# An antibody Fv against the Arf-GAP domain of GIT1

The target was the Arf-GAP domain of human ARF GTPase-activating protein GIT1: MSRKGPRAEVCADCSAPDPGWASISRGVLVCDECCSVHRSLGRHISIVKHLRHSAWPPTLLQMVHTLASNGANSIWEHSLLDPAQVQSGRRKANPQDKVHPIKSEFIRAKYQMLAFVHKLPCRD

The starting Fv, with its heavy chain (HC) and light chain (LC) each numbered sequentially, was: VH: QITLKESGPTLVKPTQTLTLTCTVSGFSLTSSSIHWIRQPPGKALEWLGVIYVKGRVRYNAAFMSRLTITKDNSKNQVVLTMNNMDPVDTATYYCARQPYDSPLIDYWGQGTLVTVSS VL: DIQMTQSPSSLSASVGDRVTITCKASQDIEDLLAWYQQKPGKAPKLLIYDASTRFTGVPDRFSGSGYGTDFTFTISSLQPEDIATYFCQQYAFILRTFGQGTKLEIK

This is the structural model for those sequences.
Amino acid sequence: MSRKGPRAEVCADCSAPDPGWASISRGVLVCDECCSVHRSLGRHISIVKHLRHSAWPPTLLQMVHTLASNGANSIWEHSLLDPAQVQSGRRKANPQDKVHPIKSEFIRAKYQMLAFVHKLPCRD
Amino acid sequence: QITLKESGPTLVKPTQTLTLTCTVSGFSLTSSSIHWIRQPPGKALEWLGVIYVKGRVRYNAAFMSRLTITKDNSKNQVVLTMNNMDPVDTATYYCARQPYDSPLIDYWGQGTLVTVSS
Amino acid sequence: DIQMTQSPSSLSASVGDRVTITCKASQDIEDLLAWYQQKPGKAPKLLIYDASTRFTGVPDRFSGSGYGTDFTFTISSLQPEDIATYFCQQYAFILRTFGQGTKLEIK
């Protein structure tokens, strides 16, 4: 159930084309390889389902596609939008990167450590 | 009728390169991924790698320095190349299909035994 | 890597017997487990997928159950043509892993 959008669907973690899995916990789509890393983190961090094979409640599948299409990944990658932080040595994984250590360390930092989320400002 | 058939040499000397061809019929390589899997005599099956519909490849880390998987969609062929063969690489080699809509491997070739010996 | 521990490694039974084979995953794989039948010199043949769903054309005597880590494959009434090796395979992870197989013989 892909809806037309301004850009093609890619893996939220490594940008590989044609992601086949979704993390329902994180509202993102992921490729087979990144999905395996999500499973290794545990269901308390990420719950994954196959987009076409798994049985889905209809509203849940629509919700996950809506979250992914409307930029839920930017929550998890907020600070990676800063060119200075990218230049300082922390970067998003690429499709060709090795699972260990590059994809696995990036995905762990992203979802388990929440390393790239927006820090809430302190209240006065 | 969906079929896969492995072909190539059955005897390889140590250090030589193995090249196996998987020829498929009854489906298109533009709609299915192909996996390579092997079984050493008396041991469990081992996954070697996959080539996806759009040509991207991923390999088992234990073998990735020696493996290359390529395909030619128009010839219905997927090719496995494995460098620097060793007697421990003696096994039956299979290709198998994963349809686009599932992570399931549904159809396998009958396999080809490759013996690596001096 | 996910280890699949299958038992028994071999089994003898009579025609008509109920046969049970088990597979245990080292991590939660939900129901993403398949059972295959392989006869000597032949391609593996998919029997059961998603732990309990029969593949097309598979006789009713073949069944499977389980979720998470513990899985069971059953032949309700063994037939002579069921002589084969049976193995499980998980597909929750990109790195597919397999049980070592159970060689089934008719006695």

All structures were computed, and the effect of each edit was inferred from the predicted interface rather than measured.

## CDR-L2 and CDR-H3 around target H53

The first mutant, LC D50H, was predicted to destabilize the complex. The aspartate in CDR-L2 had packed against target H53 and hydrogen-bonded to it. Histidine did both and also bonded to that residue's backbone, while HC L104 and LC Y91 joined in around it. However, HC Y100 lost its backbone hydrogen bond to target R52. That loss, or the removal of a negative charge near a basic loop, may have outweighed the added contacts. The starting design remained the parent, the best design so far.

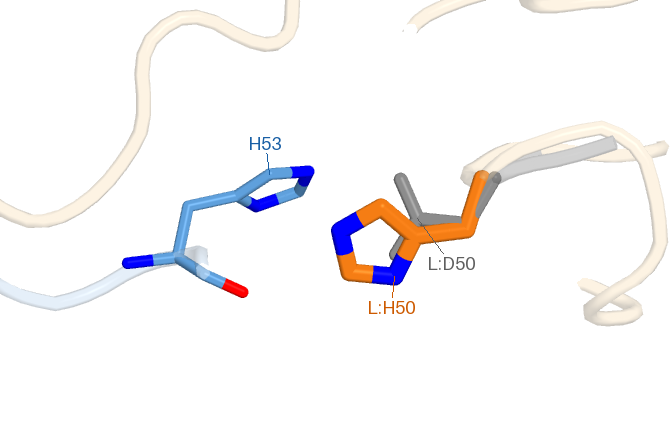
LC D50H beside target H53, with the old side chain in gray, the new one in orange and the target in blue. Throughout, dashed lines are the polar contacts of just the one model drawn; the text goes by what most predictions agree on, which may be fewer bonds.

HC S102T, in CDR-H3, gave a slightly better predicted binder and became the parent. Serine and threonine both lay against target H53 and hydrogen-bonded to it, so the contacts did not explain the gain. Threonine keeps the hydroxyl and adds a methyl group, which may have steadied the loop a little.

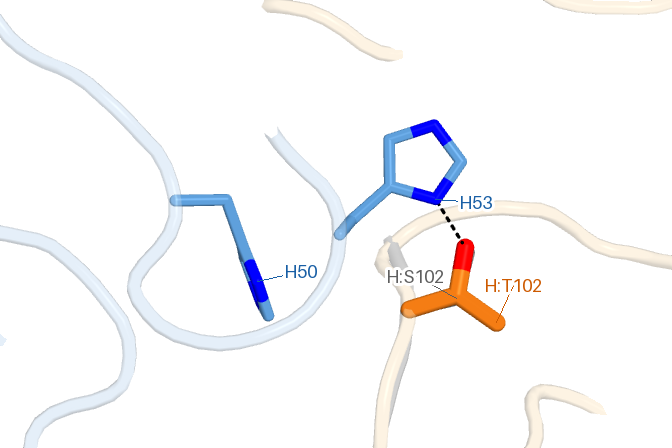
HC S102T with target H50 and H53.

## CDR-H2 and CDR-L3 around target E33 and P95

HC R56Y was predicted to stabilize the complex and was carried forward. In the parent, this CDR-H2 arginine touched target A16 and sat near the like charge of target K103. Tyrosine kept the A16 contact, packed against target P95 and hydrogen-bonded to its backbone. Nearby, HC R58 moved its hydrogen bond from the backbone of target D97 to that of P95. Added packing and relief from charge repulsion plausibly helped in this parent.

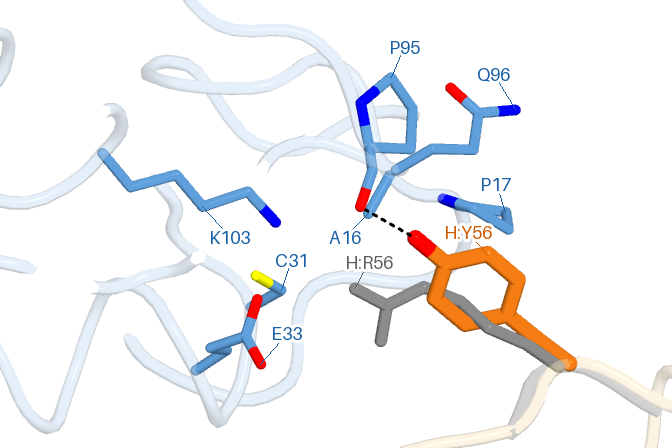
HC R56Y with target residues including A16, E33, P95 and K103.

LC I94Y left predicted affinity about the same and was not kept. Like isoleucine, the tyrosine in CDR-L3 rested on target D32 and E33 and used its backbone to hydrogen-bond to target S36. The longer side chain also reached target V99, while HC Y56 lost touch with target A16. At target D18, a salt bridge from HC K54 gave way to packing and a hydrogen bond from HC Y100.

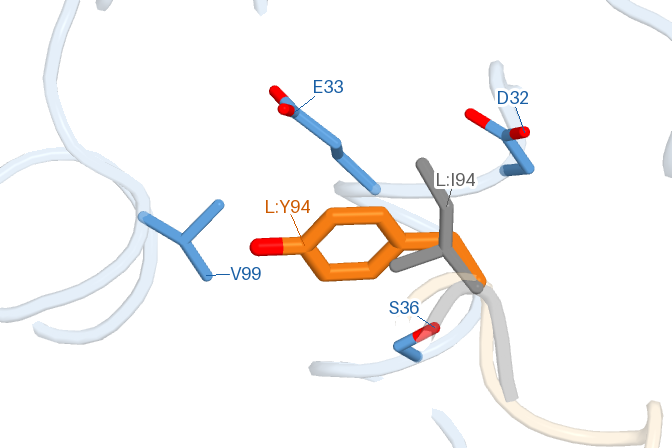
LC I94Y with target D32, E33, S36 and V99.

The double mutant HC R58S with HC T102S had a neutral predicted effect, so the parent stood. HC R58 had formed a salt bridge with target E33 and a hydrogen bond to the backbone of target P95, but it also lay near target K103. Serine still touched E33 and hydrogen-bonded to it, so lost attraction and lost repulsion may have balanced. HC S102 retained the contacts with target H53.

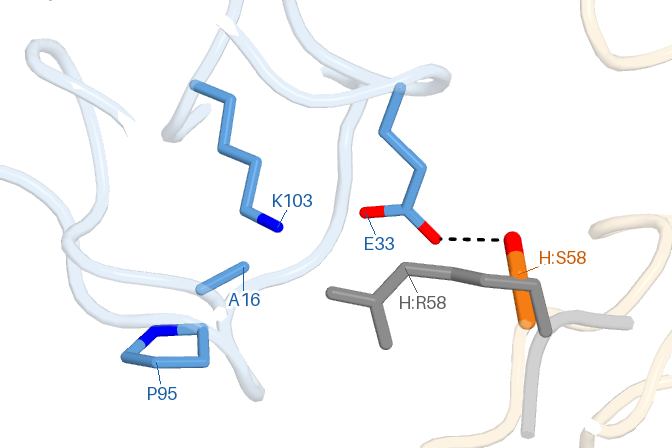
HC R58S with target A16, E33, P95 and K103.

## CDR-H3 along target R52 and H53

HC D101Q was expected neither to enhance nor to reduce affinity and was set aside. Aspartate had packed against target R52, whereas glutamine made a backbone-to-backbone hydrogen bond with target H53. Such a bond requires no particular side chain, and the negative charge appeared dispensable here.

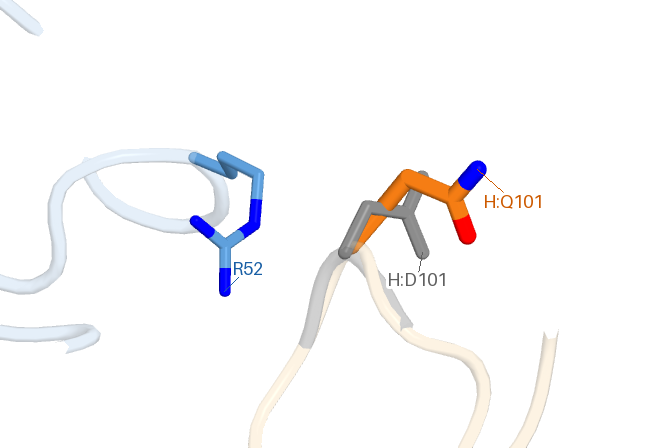
HC D101Q beside target R52.

HC T102S on its own made no appreciable predicted difference, and the parent kept threonine. Serine preserved the packing and hydrogen bond with target H53, which LC Y49 now touched as well. Since the forward edit had helped only slightly and its reversal was neutral, any preference for threonine was probably marginal.

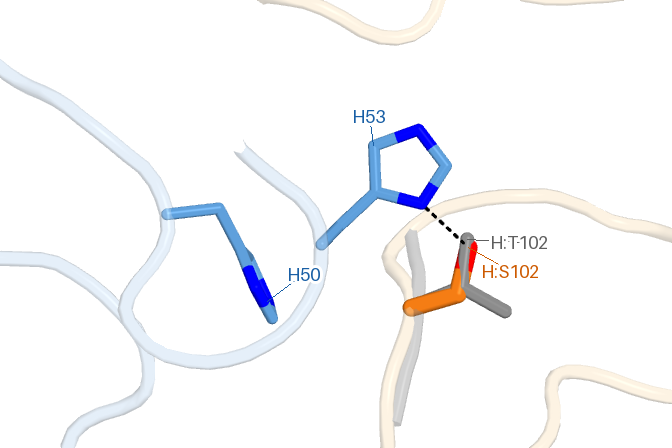
HC T102S with target H50 and H53.

## The target helix from D32 to S40 and its neighboring loops

Together, HC Y56R and LC I94F had a slightly positive predicted effect, and this mutant became the parent. The restored arginine kept tyrosine's contacts with target P95, touched target P17 in place of A16 and formed a salt bridge with target E33, although it again approached target K103. HC R58 shifted its hydrogen bond back to the backbone of target D97.

LC F94 made the same contacts as isoleucine with target D32, E33 and S36, though its flat ring may have covered that part of the helix better. This comparison alone could not assign the gain to either edit.

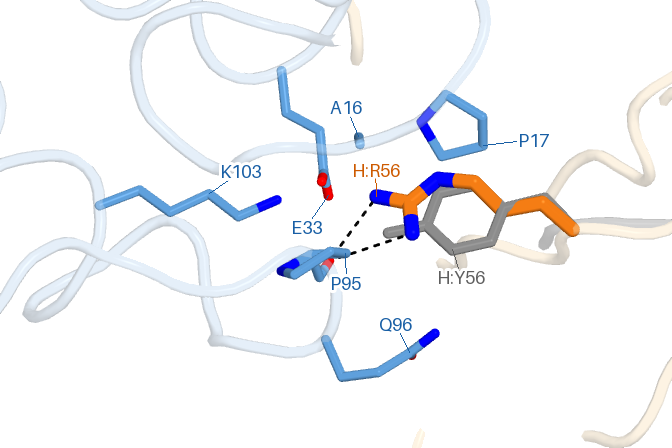
HC Y56R with target residues including P17, E33, P95 and K103.

HC Y100L was about as good a predicted binder as the parent and was not retained. Tyrosine had packed against target R52 and bonded to it through the backbone, while leucine made no consistent contact with the target. HC D101 gained a salt bridge to R52, which may have compensated.

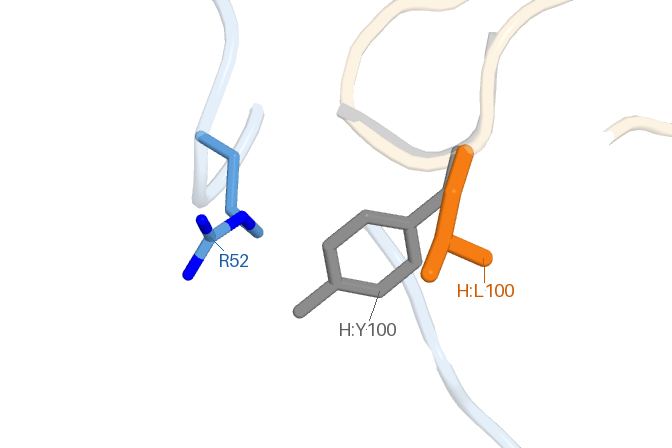
HC Y100L beside target R52.

With HC R58Q, predicted stability was essentially unchanged, and the parent stayed. Glutamine replaced the salt bridge to target E33 with a hydrogen bond, lost the bond to the backbone of target D97 and removed a positive charge near target K103. As with serine, a neutral polar partner for E33 seemed sufficient.

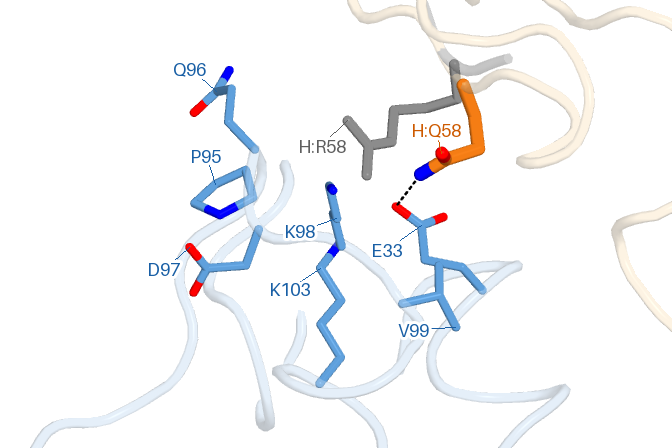
HC R58Q with target residues including E33, D97 and K103.

HC R56Y, now made alongside LC F94, had a neutral predicted effect and was not carried forward. Tyrosine gave up the salt bridge to target E33, kept the contacts with target P17 and P95, added target A16 and avoided the repulsion from target K103. The same edit had helped alongside LC I94, in a parent whose HC R56 lacked that salt bridge. Tyrosine's advantage may therefore have depended on how well the arginine it replaced was engaged.

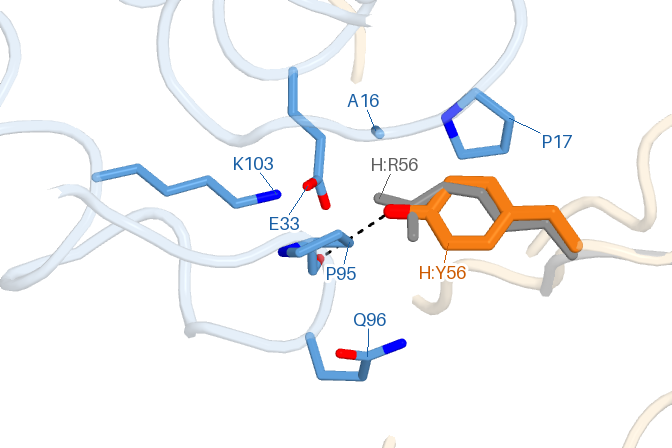
HC R56Y with target residues including A16, P17, E33 and P95.

LC F93S was expected to reduce affinity and was dropped. The phenylalanine in CDR-L3 had lain against target S36 and R39, about a helical turn apart. Serine hydrogen-bonded to S36 but lost the packing against both. A small hydroxyl group, which water can satisfy just as well, probably could not replace the surface buried by the ring.

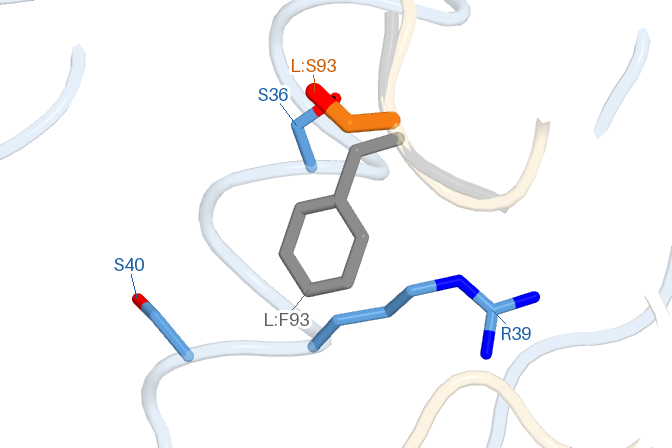
LC F93S with target S36, R39 and S40.

## CDR-H2 between target E33 and D97

Combining HC R58S with HC T102S in the current parent left predicted binding about level, and neither edit was kept. HC S58 again touched target E33 and hydrogen-bonded to it, giving up the salt bridge and the bond to the backbone of target D97 while escaping the charge of target K103. HC S102 held target H53 as threonine had. The pair was thus tolerated in both parents.

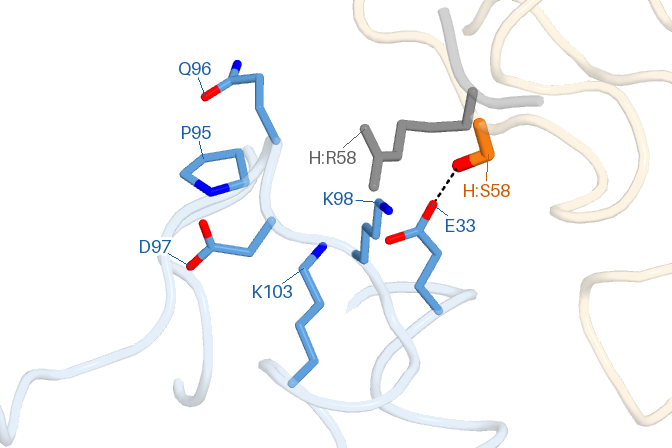
HC R58S with target residues including E33, D97 and K103.

HC V57A with HC R58S was predicted neither to stabilize nor to destabilize the complex, so the parent was retained. Valine had made no lasting target contact, and alanine only grazed target Q96. HC S58 hydrogen-bonded to target E33, which lost its salt bridges from both HC 56 and HC 58. The tolerance suggested that these ion pairs added little net stability, perhaps because target K103 lay so close.

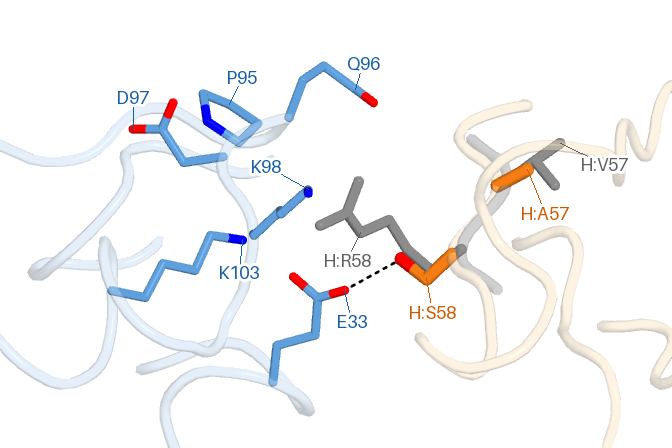
HC V57A and HC R58S with target residues including E33, Q96, D97 and K103.

## The whole interface

The best design was the parent established by HC Y56R with LC I94F: VH: QITLKESGPTLVKPTQTLTLTCTVSGFSLTSSSIHWIRQPPGKALEWLGVIYVKGRVRYNAAFMSRLTITKDNSKNQVVLTMNNMDPVDTATYYCARQPYDTPLIDYWGQGTLVTVSS VL: DIQMTQSPSSLSASVGDRVTITCKASQDIEDLLAWYQQKPGKAPKLLIYDASTRFTGVPDRFSGSGYGTDFTFTISSLQPEDIATYFCQQYAFFLRTFGQGTKLEIK

It was a far better predicted binder than the starting Fv. Because HC 56 had returned to arginine, only HC S102T and LC I94F distinguished it from the start. It also differed from the earlier HC S102T parent only at LC 94, which pointed to a predicted benefit from phenylalanine when HC 56 was arginine.

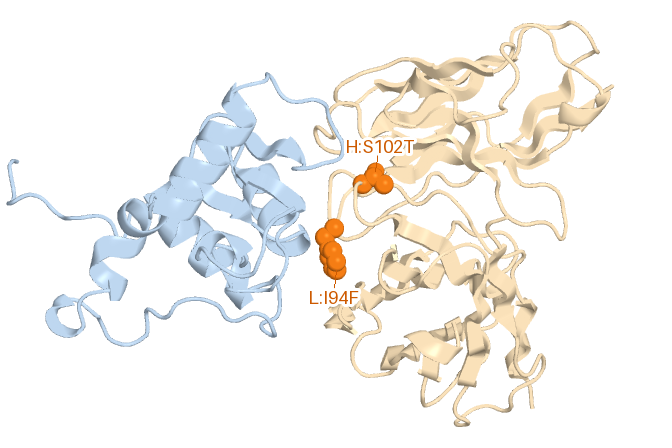
The final complex, with the target in pale blue, the binder in pale orange and the side chains that differ from the start, HC T102 and LC F94, as orange spheres.

Overall, the predictions favored aromatic packing on the target helix, with LC F93 against target S36 and R39 and LC F94 against target D32 and E33. Tyrosine at LC 94 brought no gain in the parent where it was tried. Around target H53, they favored aspartate at LC 50 and accepted either small hydroxyl side chain at HC 102, with at most a slight edge for threonine.

Other modelled contacts were never tested by an edit. LC E30 paired with target R39 and R43, HC K54 paired with target D18, HC Y52 hydrogen-bonded to target D32, and HC P103 and LC L32 packed against target W21.

The predictions were permissive at HC 58, where arginine, glutamine and serine each offered target E33 a polar partner, and at HC 56, where arginine and tyrosine served about equally once LC F94 was present. Leucine at HC 100 and glutamine at HC 101 were also tolerated. The edits they argued against were histidine at LC 50 and serine at LC 93, each of which gained a hydrogen bond yet gave a poorer predicted binder.